Interviewer: What surface of the target does this nanobody cover?

Designer: A mostly helical face of GTP pyrophosphokinase from Clostridium neonatale, where hydrophobic side chains lie among polar and charged ones. All structures and binding outcomes here are predictions, not measurements.

Interviewer: The target sequence is: MIIRAMNLVDIYFKDKKDKGGNPYTEHLIYVMQNVETTEEKVVALLHDIMEDTDITEKEISDFGIQKVYIDAVKILTKKSCESYDQYINRIIKSKNQLAINVKIVDLEHNMNLDRLKIITSKDMVRNHKYKQAYNKLLPLKKVL

The starting nanobody is: EVQLVESGGGLVQAGGSLRLSCVASGIDISDDALAWYRQPPGNERDWVATIFLEFTFYADSVKGRFTVSRDNAKNTLYLQMNSLEPEDTATYYCWDYKYGIWGQGTLVTVSS

Predicted complex (target, then binder):
Amino acid sequence: MIIRAMNLVDIYFKDKKDKGGNPYTEHLIYVMQNVETTEEKVVALLHDIMEDTDITEKEISDFGIQKVYIDAVKILTKKSCESYDQYINRIIKSKNQLAINVKIVDLEHNMNLDRLKIITSKDMVRNHKYKQAYNKLLPLKKVL
Amino acid sequence: EVQLVESGGGLVQAGGSLRLSCVASGIDISDDALAWYRQPPGNERDWVATIFLEFTFYADSVKGRFTVSRDNAKNTLYLQMNSLEPEDTATYYCWDYKYGIWGQGTLVTVSS
Repeated sequence: MIIRAMNLVDIYFKDKKDKGGNPYTEHLIYVMQNVETTEEKVVALLHDIMEDTDITEKEISDFGIQKVYIDAVKILTKKSCESYDQYINRIIKSKNQLAINVKIVDLEHNMNLDRLKIITSKDMVRNHKYKQAYNKLLPLKKVL
Repeated sequence: EVQLVESGGGLVQAGGSLRLSCVASGIDISDDALAWYRQPPGNERDWVATIFLEFTFYADSVKGRFTVSRDNAKNTLYLQMNSLEPEDTATYYCWDYKYGIWGQGTLVTVSS
């Protein structure tokens, strides 16, 4: 399952960059290596695929990714109609432990200001938002 | 104790080749995602290459010239650097994504 998720990452993310000019695959691999179970690693690799690419749920399923992982990825995908707080509250209300555990590590990486070459005031505001979300989610972490 | 130790750096002429090694001790890196970074003099640390399972990823500036590989039996990460340019001059570091640790670095100097 991890190899299938990595194939999707290689197809859809190989050439993508973050705002700092770093390869987006670095973020995905970091989150994957910093969650515990194989199931969490699959969700971690794919957690941004529906948000940042045009891939559909059907295409993910046709690639052999099981529904349990696709459901977690859907929960992790922010809807255009949501505020960030609404998005985080929806993850909490889902009680989906894969999504919750992956989002915690995602936020840990996103809050690491050392990964940015130049820190702007926008980066500091965004970091505060991530800290607030992290504090809400961290008590809900469960070892699977 | 957990350590990553880079070696193989040195002075090389432009167009030359070098092979860097990163030996891990105190941990088994066989299933880990691993990376090479470099820090040019007076600049920040830049990503160079990543390996996880059979997948490799490269910075645009090194594609086609550098090859990352691993030898799990030796607990070692490699960087083969070909067609070296003066802009490749840097201290090269290995990184283990799981443990969040750096090596001490090995200096590569490419002269024109």

Numbering is sequential along each chain rather than by an antibody scheme, and every substitution is in the binder. The starting design is our first baseline. Its Tyr97, in CDR3, packs against target Glu26, Ile29, Tyr30 and Gln33, and its backbone hydrogen-bonds to target Asn34. Does p.Tyr97Gly favour binding or disfavour it?

Designer: It strongly disfavours predicted binding, and no reliable pose emerges. Glycine probably leaves bare the stretch of helix that the ring covers.

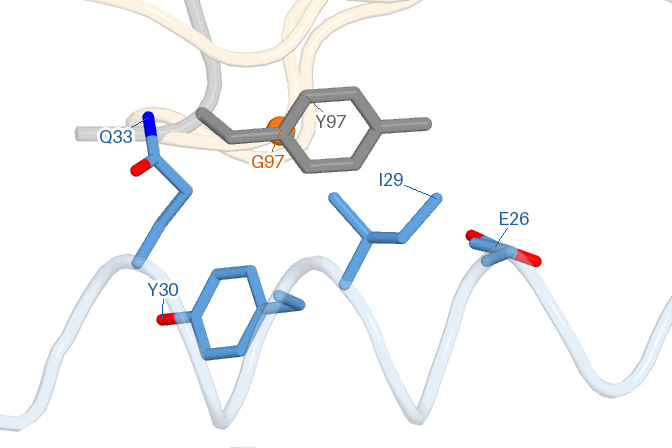
The p.Tyr97Gly site with target Glu26, Ile29, Tyr30 and Gln33, showing the old side chain in gray, the new residue in orange and the target's residues in blue. Only one of the repeated predictions is pictured each time, with dashes for its possible hydrogen bonds; the text counts only contacts that most of the models share.

Interviewer: In CDR2, Phe52 rests on target Ile2, Met6 and Met32, and Phe55 on target Met6, Asn7 and Asp10. Good or bad for binding: p.Phe52Ile + p.Phe55Tyr + p.Tyr97Leu?

Designer: Very bad, in the prediction, with no dependable pose. Three aromatic contact residues change together, so none can be singled out.

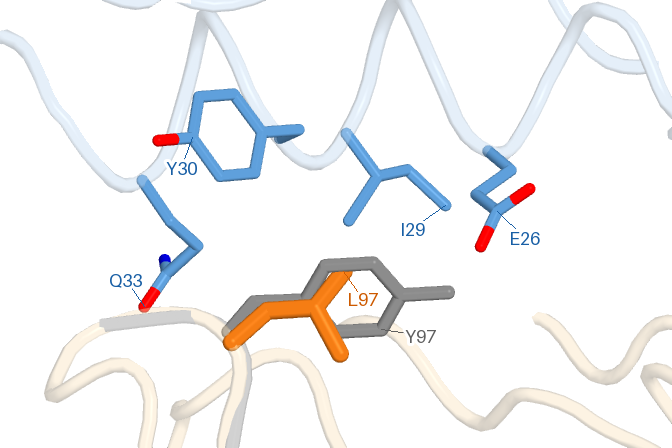
The p.Tyr97Leu substitution laid onto the earlier pose, with target Glu26, Ile29, Tyr30 and Gln33.

Interviewer: Ala33 in CDR1 sits against target Gln33. With p.Ala33Val as the only difference, would binding stay the same?

Designer: No, it is predicted to fall sharply, and the binder's placement becomes uncertain. There may be little room beyond alanine's methyl group.

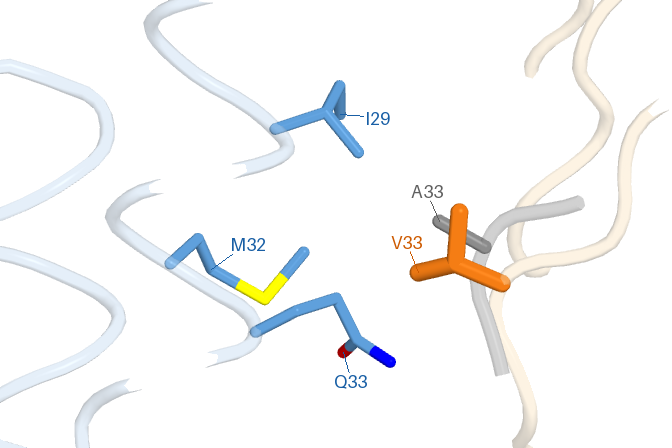
The p.Ala33Val site with target Ile29, Met32 and Gln33.

Interviewer: How does p.Ala33Thr, at that same contact, compare with the baseline?

Designer: Its predicted affinity falls far short, again without a trustworthy pose. Threonine is polar but branched like valine, which suggests that bulk is the trouble.

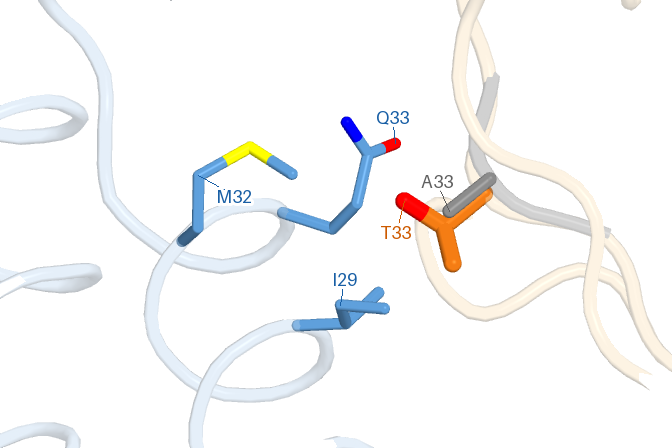
The p.Ala33Thr substitution laid onto the earlier pose, with target Ile29, Met32 and Gln33.

Interviewer: The binder's own Ile29, in CDR1, has no lasting contact with the target. Does p.Ile29Phe favour binding or disfavour it?

Designer: Neither, the prediction suggests. The ring makes no stable contact either, which may be why it matters so little. The baseline keeps isoleucine.

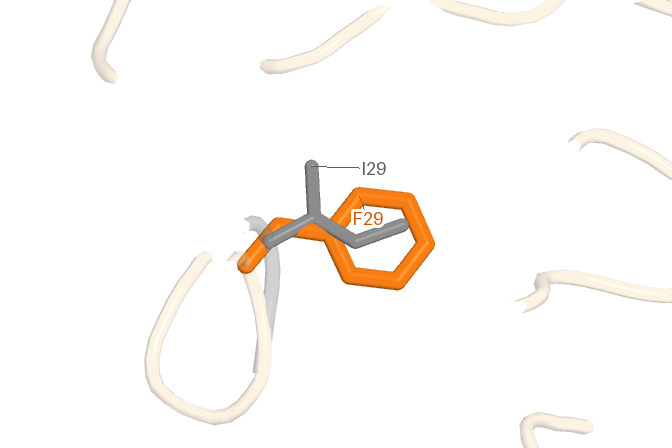
The p.Ile29Phe site, with no target residue near enough to draw.

Interviewer: Back to Tyr97, which spans target Glu26 to Asn34. Is p.Tyr97Met good or bad?

Designer: Bad for modelled binding. Methionine still covers target Glu26, Ile29 and Tyr30, but loses Gln33 and the backbone bond to Asn34. A flexible chain seems a partial substitute for a broad ring.

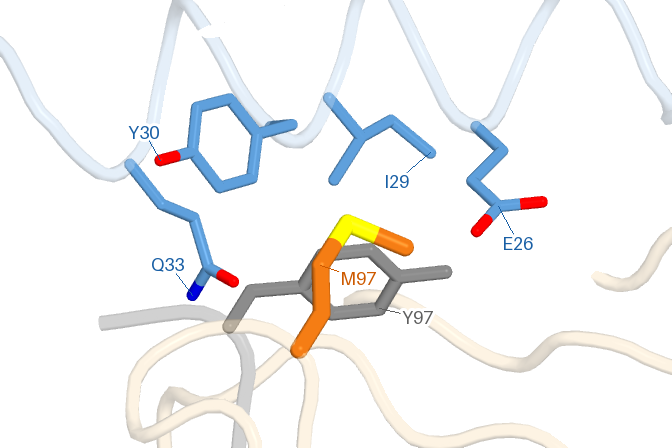
The p.Tyr97Met site with target Glu26, Ile29, Tyr30 and Gln33.

Interviewer: In CDR2, Leu53 grazes target Ile2 and Ile3, while Phe57 packs against target Met6, Thr25 and Ile29. Lys98 in CDR3 brushes target Gln33 and Asn34. Would binding be unchanged by p.Leu53Phe + p.Phe57Glu + p.Lys98His?

Designer: No, it is expected to drop steeply, and no convincing pose remains. Glutamate could be repelled by nearby target Asp10, though the other substitutions may contribute.

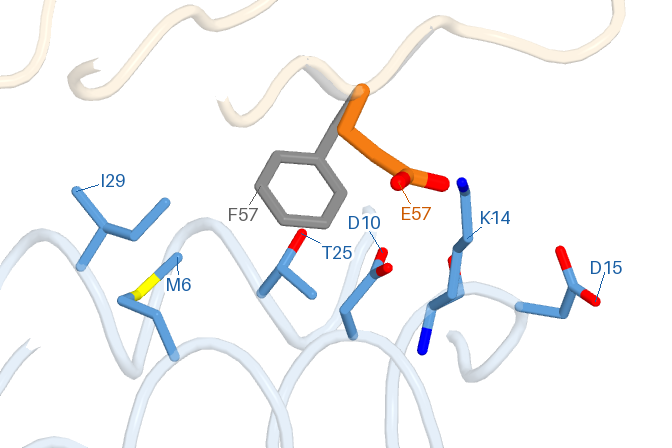
The p.Phe57Glu substitution laid onto the earlier pose, with target Met6, Asp10, Lys14, Asp15, Thr25 and Ile29.

Interviewer: How does p.Tyr97Ile, replacing the ring along the target's Glu26 helix, compare?

Designer: It falls short of the baseline in predicted affinity. Isoleucine reaches only target Ile29 and Tyr30, so hydrophobicity alone appears insufficient.

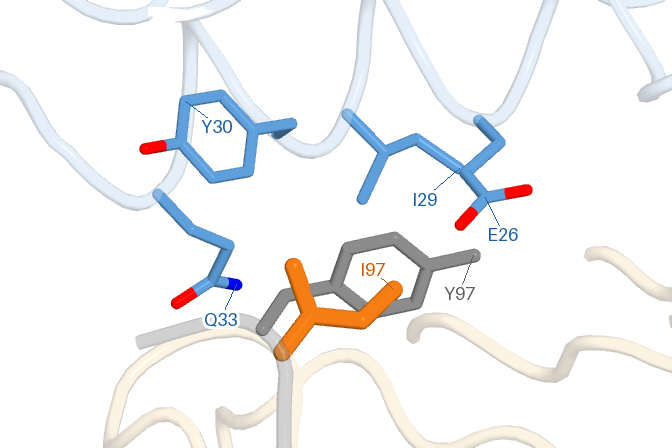
The p.Tyr97Ile site with target Glu26, Ile29, Tyr30 and Gln33.

Interviewer: Phe57 lies on target Met6, Thr25 and Ile29. Does p.Phe57Leu alone favour binding or disfavour it?

Designer: Neither, as modelled, so the baseline stands. Leucine packs against target Thr25 and Glu26. Binder Tyr37 loses its hydrogen bond to target Glu26, and binder Glu44 leaves target Lys117. The ring at 57 seems dispensable.

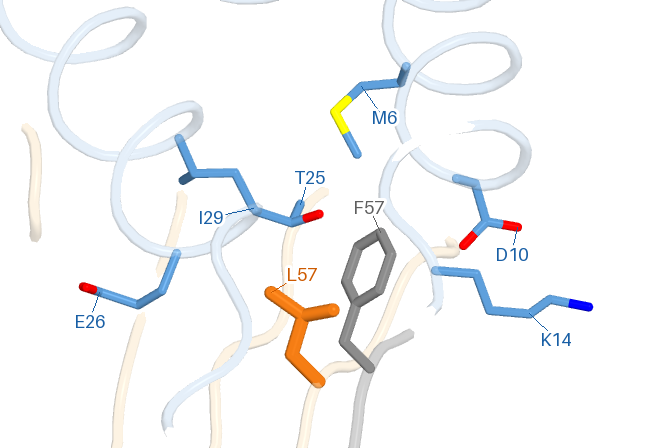
The p.Phe57Leu site with target Met6, Asp10, Lys14, Thr25, Glu26 and Ile29.

Interviewer: Tyr99 in CDR3 makes no consistent target contact. Good or bad: p.Tyr99Arg?

Designer: Good for predicted binding, and it becomes the baseline. Arginine makes no consistent contact either, but the backbone of binder Ala33 gains a hydrogen bond to target Gln33. Any effect is presumably indirect, and the contacts don't show how it arises.

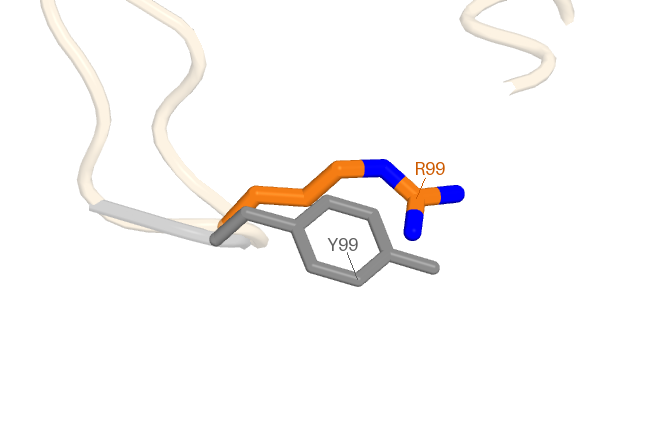
The p.Tyr99Arg site, with no target residue near enough to draw.

Interviewer: Asp32 in CDR1 skims target Gln33, Phe57 still covers target Met6, Thr25 and Ile29, and Gly100 in CDR3 has no regular contact. Would p.Asp32Asn + p.Phe57Asn + p.Gly100Ser leave binding the same?

Designer: No, it is predicted to increase, and all three enter the baseline. Asn57 hydrogen-bonds to target Asp10, Asn32 still skims target Gln33, and Ser100 lightly meets target Tyr30 and His109. Binder Leu53 and Glu54 settle on target Ile3, and binder Glu44 forms a salt bridge with target Lys117. Meanwhile Tyr97 gives up target Tyr30, Gln33 and Asn34. This round alone cannot divide the credit.

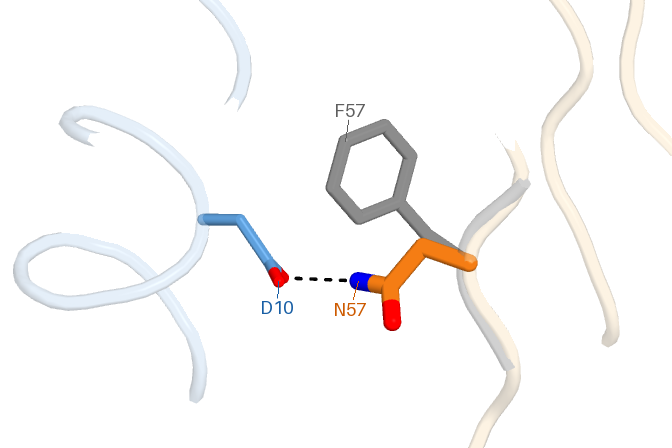
The p.Phe57Asn site with target Asp10, the old binder laid onto the new pose.

Interviewer: With Asn57 bonded to target Asp10, how does the reversal p.Asn57Phe compare?

Designer: It falls far below the baseline in computed affinity. The ring returns to target Met6, Thr25 and Ile29, and binder Trp47 and Thr50 gain hydrogen bonds to target Glu26. But the Asp10 bond, the Ile3 packing and the Lys117 salt bridge disappear. In this background, a polar partner for Asp10 appears worth more than the ring.

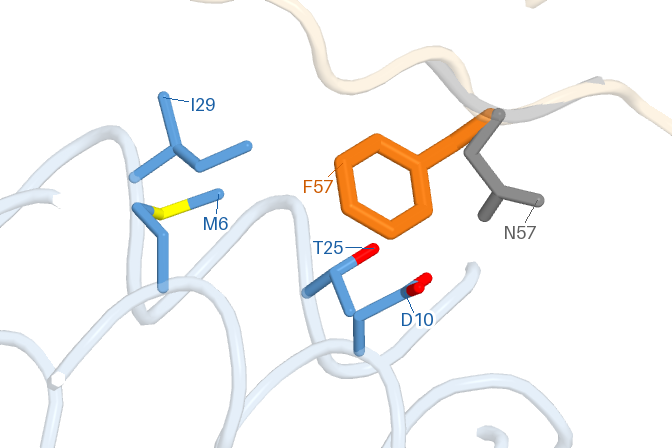
The p.Asn57Phe site with target Met6, Asp10, Thr25 and Ile29, the old binder laid onto the new pose.

Interviewer: Tyr97 now rests on target Glu26 and Ile29. Does p.Tyr97Phe favour binding or disfavour it?

Designer: It heavily disfavours modelled binding. Phenylalanine keeps both contacts, although binder Glu54 loses target Ile3. The hydroxyl seems to matter, but the contacts don't explain so large a drop.

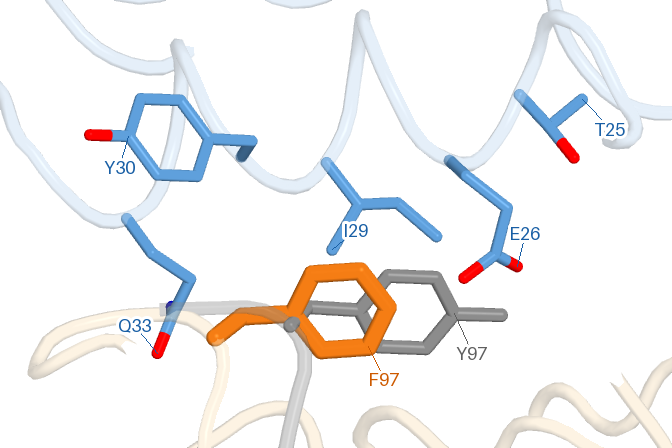
The p.Tyr97Phe site with target Thr25, Glu26, Ile29, Tyr30 and Gln33.

Interviewer: Phe52 sits among target Ile2, Met6 and Met32. Is p.Phe52Asn good or bad?

Designer: Very bad by prediction, leaving no credible pose. A small amide is probably a poor cover for three hydrophobic side chains.

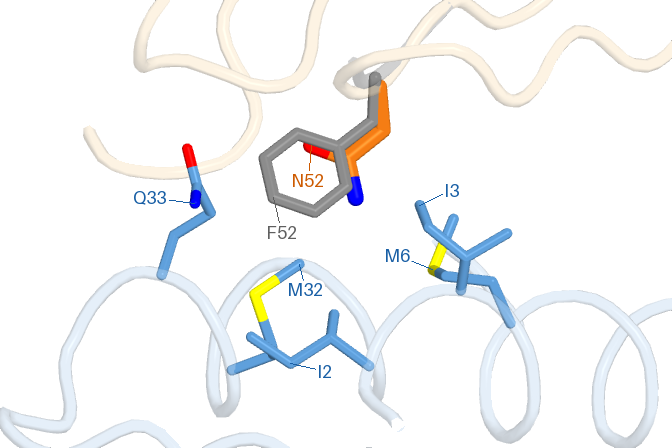
The p.Phe52Asn substitution laid onto the earlier pose, with target Ile2, Ile3, Met6, Met32 and Gln33.

Interviewer: Phe55 contacts target Met6, Asn7 and Asp10, and Tyr97 target Glu26 and Ile29. Lys98 now packs against target Gln33, its backbone bonded to target Asn34. Would binding hold steady with p.Phe55Tyr + p.Tyr97Leu + p.Lys98Arg?

Designer: No, a large decrease is predicted. The pose shifts, and Tyr55 lies on target Met6, Asp10, Thr25 and Ile29, hydrogen-bonding to Thr25. Leu97 adds target Tyr30, while Arg98 keeps Gln33 but loses Asn34. New bonds form to target Asn22 and the Lys14 backbone, yet binder Ala33, Phe52 and Leu53 lose target Gln33, Ile2 and Ile3, respectively. That lost packing may outweigh the gains, though no single substitution can be blamed.

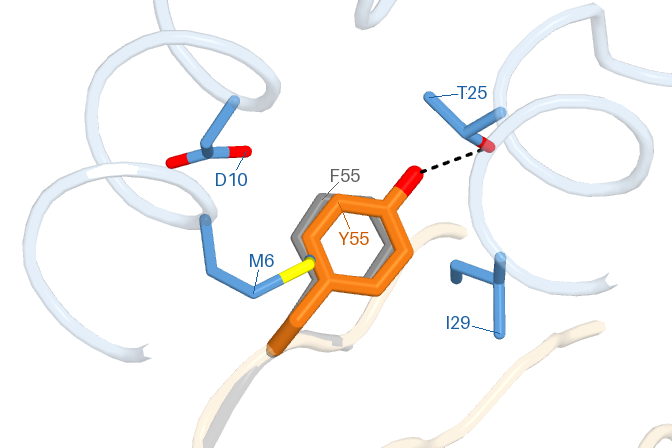
The p.Phe55Tyr site with target Met6, Asp10, Thr25 and Ile29, the old binder laid onto the new pose.

Interviewer: In CDR2, Thr50 grazes target Ile29 and Glu54 packs against target Ile3. Ser100 just reaches target Tyr30 and His109. How does p.Thr50Ile + p.Glu54Asp + p.Ser100Tyr compare?

Designer: It trails the baseline in expected affinity. Tyr100 packs against target Glu26, Tyr30 and His109, but Ile50 only brushes target Met6 and Ile29. The shorter Asp54 hardly reaches target Ile3, and binder Trp47 loses target Pro23. Those losses may cancel whatever the new ring offers.

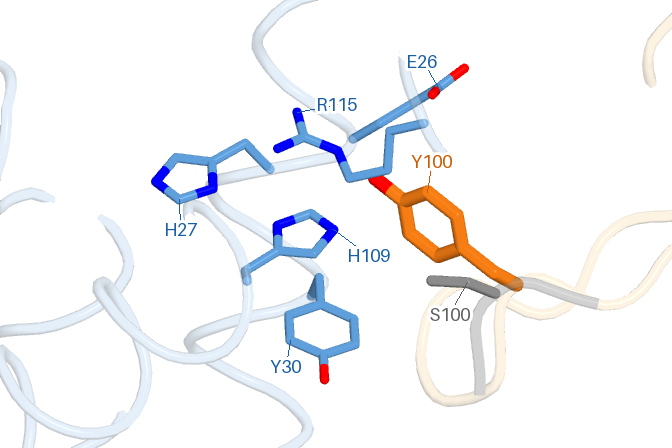
The p.Ser100Tyr site with target Glu26, His27, Tyr30, His109 and Arg115.

Interviewer: Phe55 covers target Met6, Asn7 and Asp10, Asn57 bonds to that aspartate, and Tyr97 lies on target Glu26 and Ile29. Does p.Phe55Ile + p.Asn57Lys + p.Tyr97Ile favour binding or disfavour it?

Designer: It strongly disfavours predicted binding. Lys57 makes a salt bridge with target Asp10 and a hydrogen bond to Thr25, Ile97 adds target Tyr30, and binder Tyr37 meets target Asn22. However, Ile55 keeps only target Met6, and binder Ala33, Phe52 and Leu53 again lose Gln33, Ile2 and Ile3. The charge pair apparently cannot offset the rest, though lysine is not tested alone.

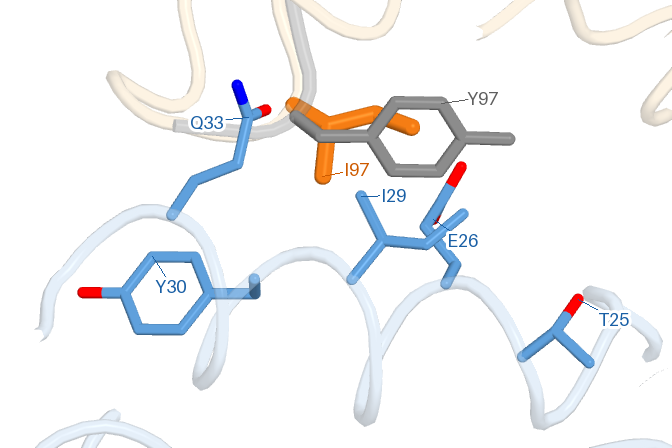
The p.Tyr97Ile site with target Thr25, Glu26, Ile29, Tyr30 and Gln33.

Interviewer: Starting again from Asn57 and its bond to target Asp10, is p.Asn57Ser good or bad?

Designer: Good, in the prediction, and it becomes the baseline. Serine keeps that hydrogen bond. Its smaller side chain may fit more easily, but the contacts don't settle the reason.

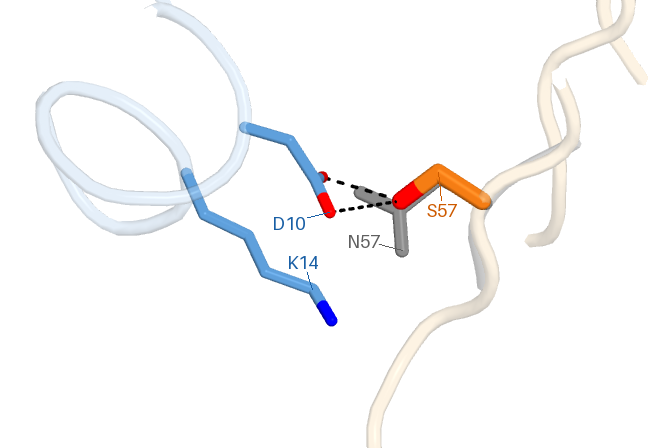
The p.Asn57Ser site with target Asp10 and Lys14.

Interviewer: Which design comes out best overall?

Designer: The one carrying p.Asp32Asn + p.Phe57Ser + p.Tyr99Arg + p.Gly100Ser. It has a confidently modelled interface and is predicted to bind far better than the start. Its sequence is: EVQLVESGGGLVQAGGSLRLSCVASGIDISDNALAWYRQPPGNERDWVATIFLEFTSYADSVKGRFTVSRDNAKNTLYLQMNSLEPEDTATYYCWDYKRSIWGQGTLVTVSS

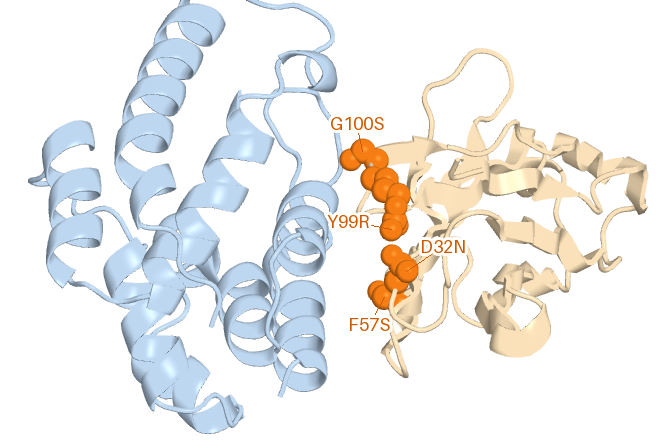
The final complex, with the target in pale blue, the binder in pale orange and the side chains that differ from the start as orange spheres.

Interviewer: So what does this target want from a binder?

Designer: The predictions favour Phe52 over the target's hydrophobic Ile2, Met6 and Met32, and tyrosine at 97 against target Glu26 and Ile29. They favour a small alanine at 33 beside target Gln33, and a small hydrogen-bond donor at 57 for target Asp10, with serine ahead of asparagine. Arginine at 99 helps without a steady contact.

The best model also has Phe55 on target Met6, Asn7 and Asp10, Leu53 and Glu54 on target Ile3, and Lys98 at target Gln33 and Asn34, though none is tested alone. From the framework, Tyr37 hydrogen-bonds to target Glu26, while Glu44 and Asp60 pair with target Lys117 and Lys14.

The predictions argue against branching at 33, a small polar residue at 52, and every replacement tried at 97, even phenylalanine. They also discourage new contacts that come at the cost of packing around target Ile2 and Ile3.